# Editing a minibinder against UPF0235 protein A2X53_07800

An arginine on one of the target's strands stands out at this site, ringed by acidic and hydrophobic side chains from the starting binder. The target is UPF0235 protein A2X53_07800, from the bacterial candidate phyla, and the binder is a 94-residue miniprotein. Every structure and every change in binding described here is computed, and none is measured.

Target sequence: MTAPPSTREARLLHVRVRPGASRSEVLGWEGETLRVCVTSPPEEGRATRAVAALLAAALGVPPSSVELVRGGAARDKFFRVRGLDPAGLKARLGKESSR

Starting binder: MKRRRRRFSSVVAKMTSEDGILLIIGFDEYEDGSYEGFVIVIQDNMVNLEYEITAPTKRDAIRDAKRQAREIAREKGKKFKEEPDYDYYYDYDQ

That arginine is R70. The binder's first strand runs along the target's G71–A74 loop just beyond it, while its fourth strand pairs with the target's N-terminal segment. Each mutant is compared with the baseline, meaning the best design so far.

## Y92->N

Binder Y92, in the C-terminal tail, only grazes target E44 and G45. The Y92->N variant is predicted to bind about as strongly, and the baseline stays. The asparagine brushes target P42, and binder N45 now rests against target E32. The ring probably contributes little from so peripheral a position.

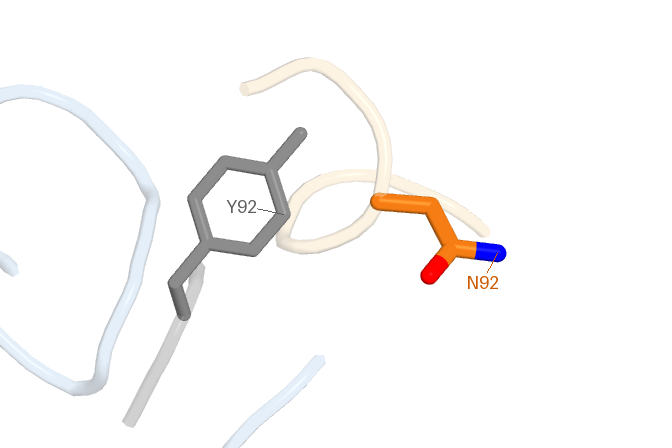
Y92->N with the old binder laid onto the new pose, the old side chain gray and the new one orange; target residues, blue in these close-ups, are too distant to appear here. Throughout, dashed lines are the polar contacts of just the one model drawn; only those that persist from model to model count as bonds in the text.

## S9->E

Binder S9, in the first strand, hydrogen-bonds to the backbone of target G71 and pairs its main chain with G72 and A73. S9->E is a large predicted loss for binding. The mutant has no reliable pose, so I can only infer that glutamate is too long for a spot this close to the target's backbone.

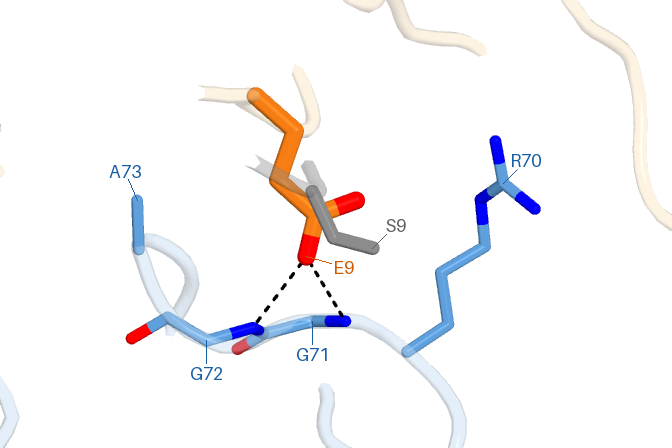
S9->E beside target R70, G71, G72 and A73.

## S9->I

The same serine, with its hydrogen bond to target G71, becomes isoleucine. Introducing S9->I is expected to lower binding sharply. Again the complex cannot be modelled with confidence. A branched hydrocarbon offers no hydrogen bond and may crowd the glycine loop.

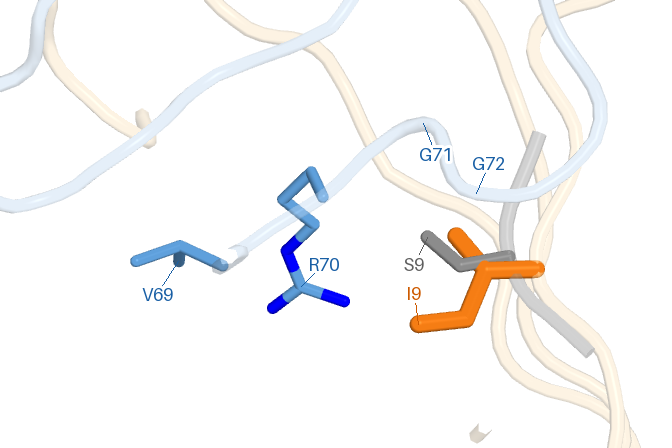
S9->I beside target V69, R70, G71 and G72.

## S10->W

Binder S10 makes only glancing contact with target G71, A73 and A74. The S10->W variant is predicted to bind less strongly. Its placement is uncertain, but an indole may be hard to accommodate where the strand lies against the loop.

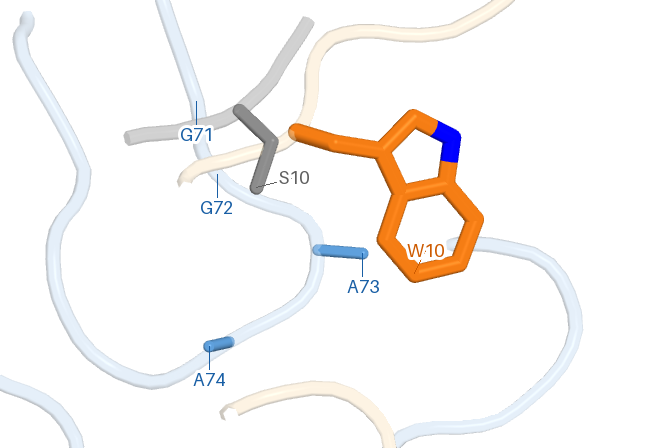
S10->W with target G71 through A74.

## K14->Y

Binder K14, further along the first strand, forms a salt bridge with target D76 and sits near the like charge of R16. K14->Y is a large loss for binding in the prediction. No dependable pose emerges. Tyrosine removes the charge and adds a rigid ring, and this mutant cannot separate those effects.

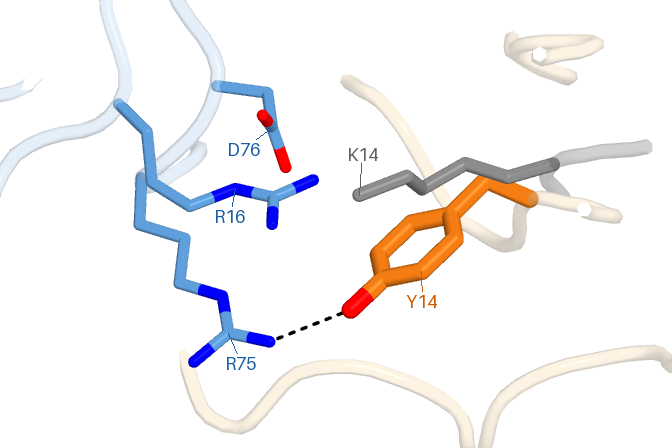
K14->Y near target R16, R75 and D76.

## V11->W

Binder V11 rests against target A74. Introducing V11->W is predicted to lower binding substantially. With no trustworthy pose to inspect, my guess is that valine fits a shallow contact that tryptophan overfills.

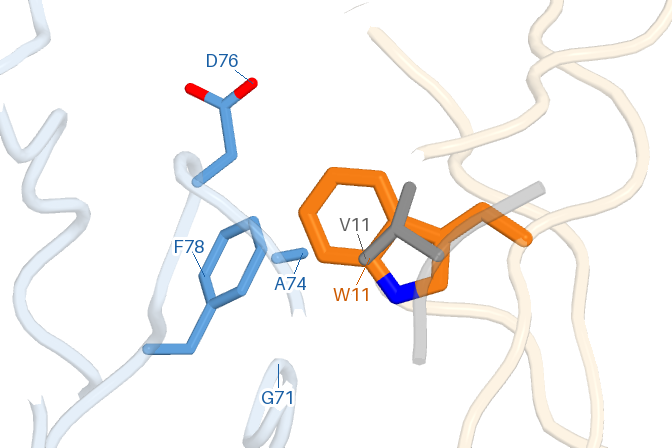
V11->W among target G71, A74, D76 and F78.

## E52->K

Binder E52, in the fourth strand, pairs its backbone with target S6 and forms salt bridges with target R8 and R70. The E52->K variant is expected to bind less strongly. The pose is unresolved, though reversing the charge between these arginines would plausibly turn attraction into repulsion.

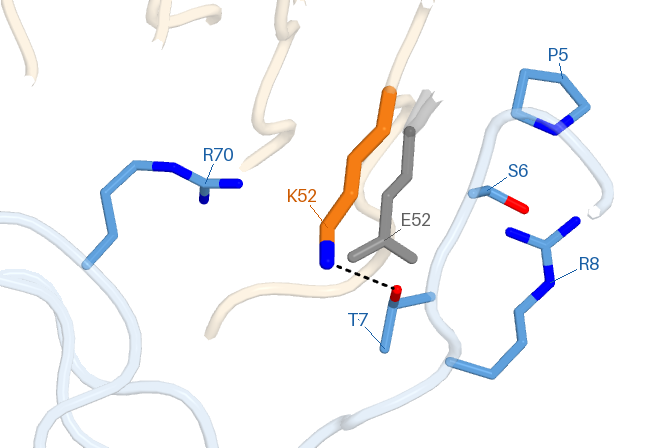
E52->K with target P5, S6, T7, R8 and R70.

## S9->T

Threonine adds a methyl group to binder S9, the residue bonded to target G71–A73. S9->T is a predicted loss for binding, milder than with glutamate or isoleucine. This pose is also unreliable. Keeping the hydroxyl is apparently not enough, which suggests that branching at the beta carbon fits poorly here.

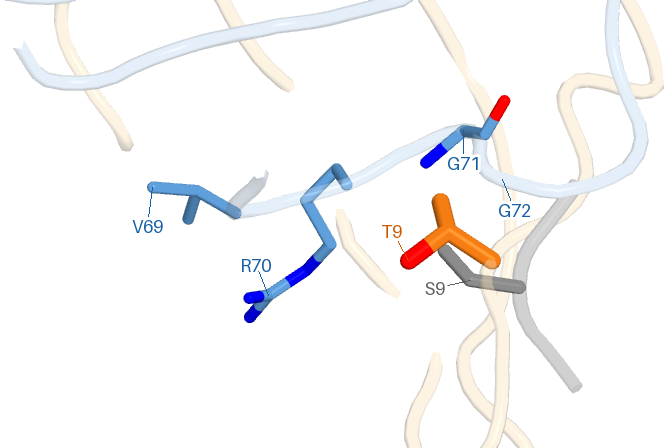
S9->T laid onto the earlier design's pose, beside target V69, R70, G71 and G72.

## F8->M

Binder F8, in the first strand, lies against target A73. Introducing F8->M is predicted to leave binding intact, and the starting design remains the baseline. Methionine makes the same contact, so a nonpolar side chain seems to suffice without a ring.

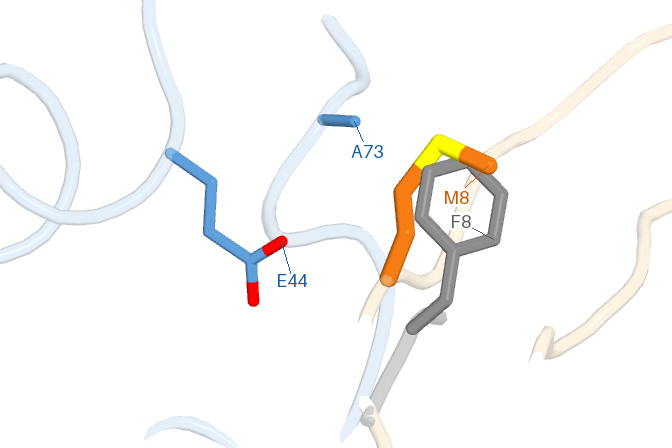
F8->M near target E44 and A73.

## V47->K

Binder V47, in the fourth strand, pairs its backbone with target L12 and packs against L12 and F78. The V47->K variant is predicted to bind more strongly and becomes the baseline.

The lysine itself has no persistent target contact. Instead, binder N48 pairs with target A10 and hydrogen-bonds to the L12 backbone, while the backbone of binder M46 bonds to target E32. I infer that the strand settles differently once the valine is gone, and that the benefit comes through its neighbours.

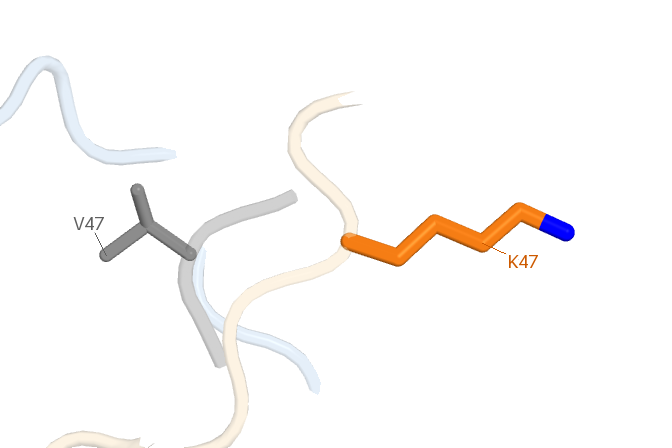
V47->K with the old binder laid onto the new pose and no target residue near enough to draw.

## E50->T

Binder E50 pairs its backbone with target R8, packs against R8 and A10, and forms salt bridges with R8 and R70. E50->T is a predicted gain for binding and is carried forward.

Threonine keeps only the backbone pairing. Binder N48 gains packing on target L12, while binder Q68, Y90 and D91 lose contacts with target P5, A73 and P42, respectively. The contacts do not explain the gain, although threonine's preference for strands may help.

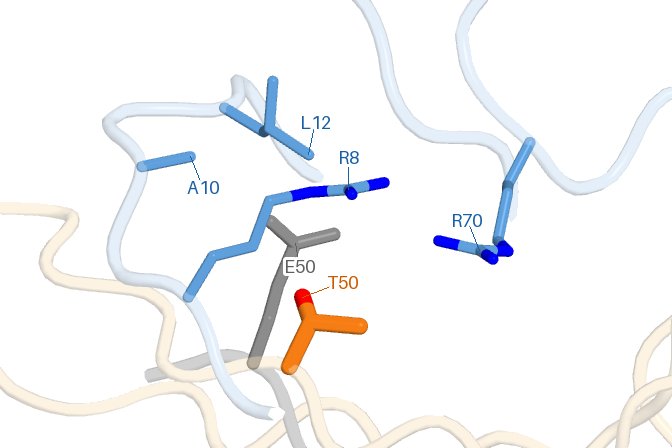
E50->T with target R8, A10, L12 and R70.

## F38->L

Binder F38, in the third strand, leans on target R70. Introducing F38->L is expected to leave binding much as it is, so the baseline stays. Leucine also packs on the arginine, suggesting that an aliphatic surface will do. Binder M46 and N48 gain contacts with target L12 and F78, respectively, while binder S9 loses its pairing with target G72 and binder E36 its salt bridge to R70.

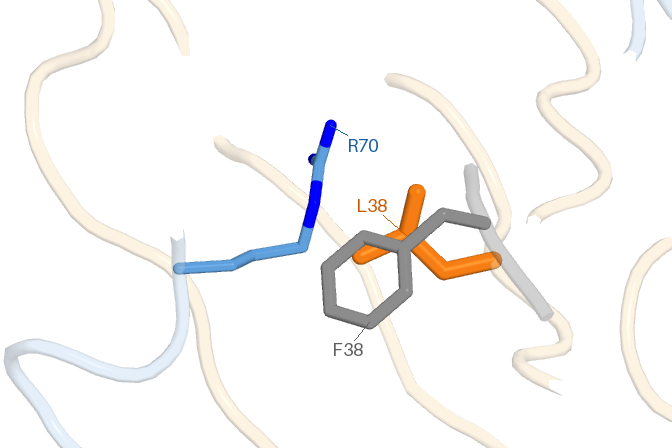
F38->L beside target R70.

## D28->N

Binder D28, in the second strand, forms a salt bridge with target R70. The D28->N variant is predicted to bind less strongly. Asparagine scarcely reaches the arginine, and the salt bridge from binder E36 goes too. Since the shape hardly changes, and the previous mutant loses the E36 bridge without evident cost, the charge at 28 probably matters.

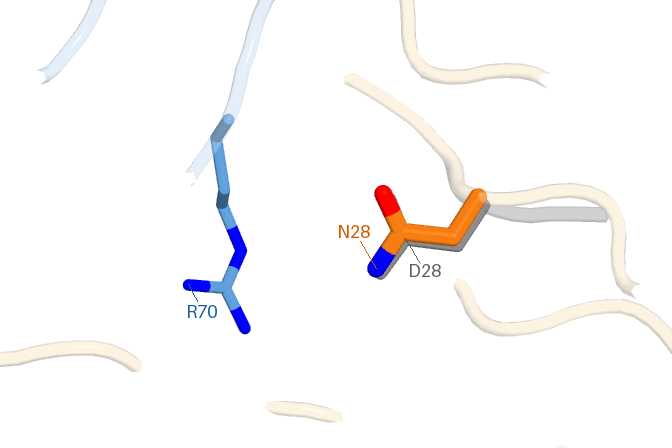
D28->N beside target R70.

## N48->T

Binder N48 pairs with target A10, hydrogen-bonds to the L12 backbone and packs against L12. N48->T is a gain for binding in the prediction, and it joins V47->K and E50->T in the baseline.

Threonine keeps the pairing and makes its side-chain hydrogen bond to the target A10 backbone. Binder M46 now pairs with target L12, and binder S10 bonds to and packs against target A73. A compact, strand-favoring residue may help the strands line up.

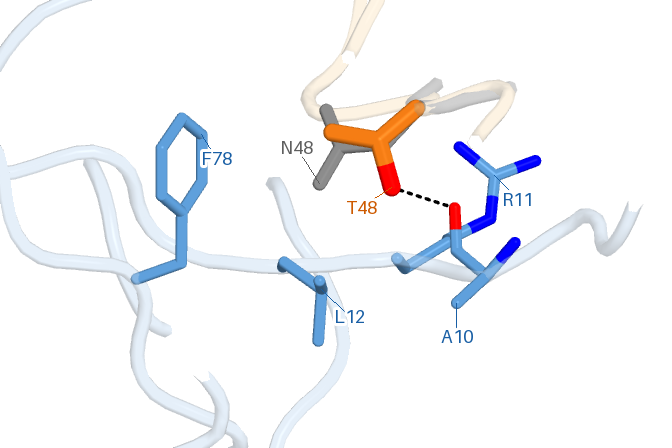
N48->T with target A10, R11, L12 and F78.

## N45->E

Binder N45, in the turn before the fourth strand, makes backbone hydrogen bonds to target R11 and E32 and touches P86. Introducing N45->E is predicted to leave binding intact, and the edit is not kept. Glutamate loses the P86 contact but preserves the backbone bonds, which are presumably this position's main contribution.

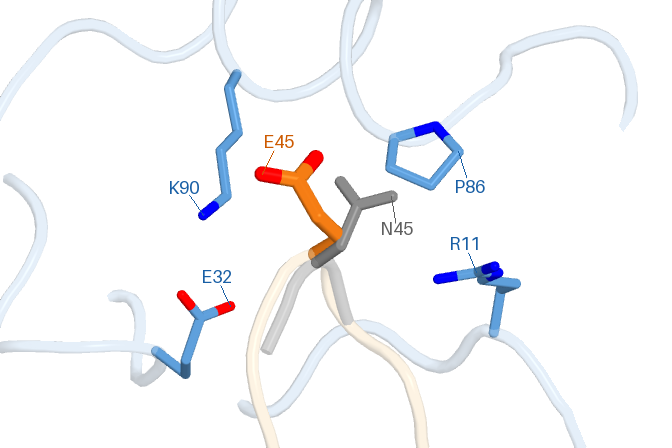
N45->E near target R11, E32, P86 and K90.

## S10->G/K14->R/I53->K/Q94->R

In the baseline, binder S10 bonds to and packs against target A73, and binder K14 bridges to target D76 near R16. Binder I53 rests on target P5, and the terminal Q94 grazes target E43. The S10->G/K14->R/I53->K/Q94->R variant is expected to bind less strongly.

Binder R14 and K53 keep their predecessors' contacts, but G10 and R94 make no lasting ones. Binder S9 loses its pairing with target G72, and binder Y86 its bond to target D76. New salt bridges, from binder K47 and D85 to target E9 and R16, evidently do not compensate. Glycine may loosen the first strand, but no edit is isolated.

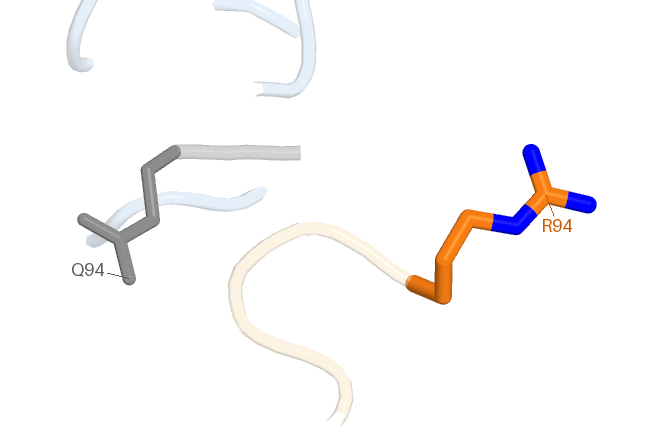
Q94->R with the old binder laid onto the new pose and no target residue within drawing range.

## R6->K/V11->P/T48->Y/L49->E

Binder R6 hydrogen-bonds to the target V69 backbone and lies against R70. Binder V11, T48 and L49 contact target A74, A10 and E9, respectively. R6->K/V11->P/T48->Y/L49->E is a large predicted loss for binding.

Binder K6 loses the V69 bond, and binder S9 loses its hydrogen bonds to target G71–A73. Binder P11 still touches A74, but proline lacks an amide hydrogen and could distort the strand. Binder Y48 packs against target A10, L12 and F78, while binder E49 brings a like charge to target E9. The proline and the repulsion are plausible causes, though neither is tested alone.

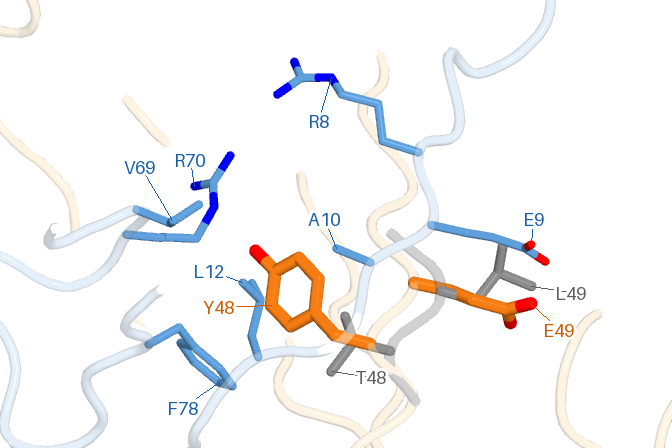
T48->Y and L49->E with target R8, E9, A10, L12, R70 and F78.

## I24->F

Binder I24, in the second strand, packs against target H14 and F78. Introducing I24->F is predicted to leave binding about the same, and the baseline is unchanged. The ring keeps those contacts and reaches target D76. Binder I40 gains packing on target R70, and binder K47 a salt bridge with target E9.

Binder K14 meanwhile loses both its bridge to target D76 and its proximity to R16. These changes may cancel, and that bridge looks dispensable, so its loss alone is unlikely to explain K14->Y.

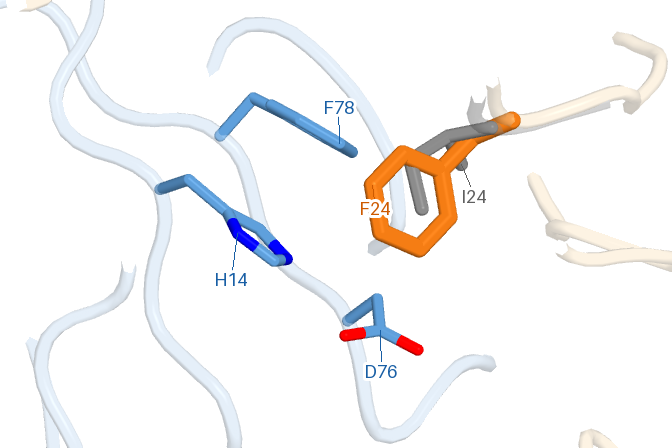
I24->F with target H14, D76 and F78.

## R7->K/S9->D/I24->F/L49->R

Binder R7 has no consistent target contact, and S9 is bonded to target G71–A73. Binder I24 lies on target H14 and F78, and binder L49 on target E9. The R7->K/S9->D/I24->F/L49->R variant is predicted to bind more strongly and becomes the baseline.

Binder D9 packs against target R70, hydrogen-bonds to the G71 and G72 backbone and keeps the pairing with A73. Aspartate is shorter than glutamate and lacks the beta branch of isoleucine and threonine, which may be why it fits. Binder R49 adds a salt bridge to target E9, K7 stays uninvolved, and F24 again reaches target D76. The backbone of binder D44 now bonds to target R11 and E32.

Since I24->F is neutral alone, D9 and R49 are the likelier contributors, but the credit belongs to the set.

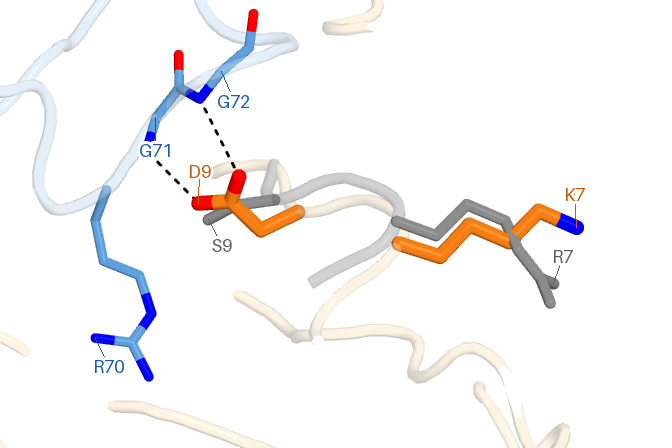
S9->D and R7->K with target R70, G71 and G72.

## The resulting design

The best design carries R7->K/S9->D/I24->F/V47->K/N48->T/L49->R/E50->T. It is predicted to bind far more strongly than the starting binder, and its interface is modelled with confidence.

Final binder: MKRRRRKFDSVVAKMTSEDGILLFIGFDEYEDGSYEGFVIVIQDNMKTRTYEITAPTKRDAIRDAKRQAREIAREKGKKFKEEPDYDYYYDYDQ

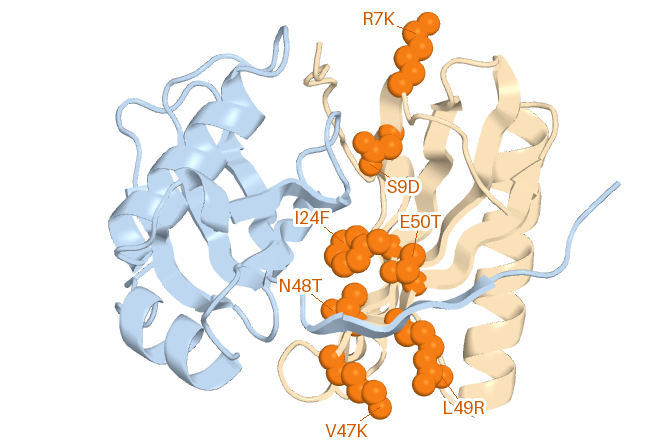
The whole final complex, with the target pale blue, the binder pale orange and the side chains that differ from the start as orange spheres.

## What this target wants

The predictions favor a binder that holds the target's backbone along both edge strands. Against target G71–A74, binder position 9 suits a short polar residue without a beta branch: serine, or aspartate in the company tested. Serine at 10 and valine at 11 fare better than tryptophan, and the combinations placing glycine or proline there fare poorly. Tyrosine at 14 is also disfavored.

Along the target's N-terminal strand, the predictions favor threonine at binder 48 and 50, lysine over valine at 47, and possibly arginine at 49 facing target E9.

Around target R70, they favor acids at binder 28 and 52, with phenylalanine or leucine at 38. Neutralizing 28 or reversing the charge at 52 is best avoided, although the acid at 50 is better replaced. Hydrophobic residues at binder 24, 40 and 42 cover target F78, and positions 8, 45 and 92 tolerate the substitutions tried.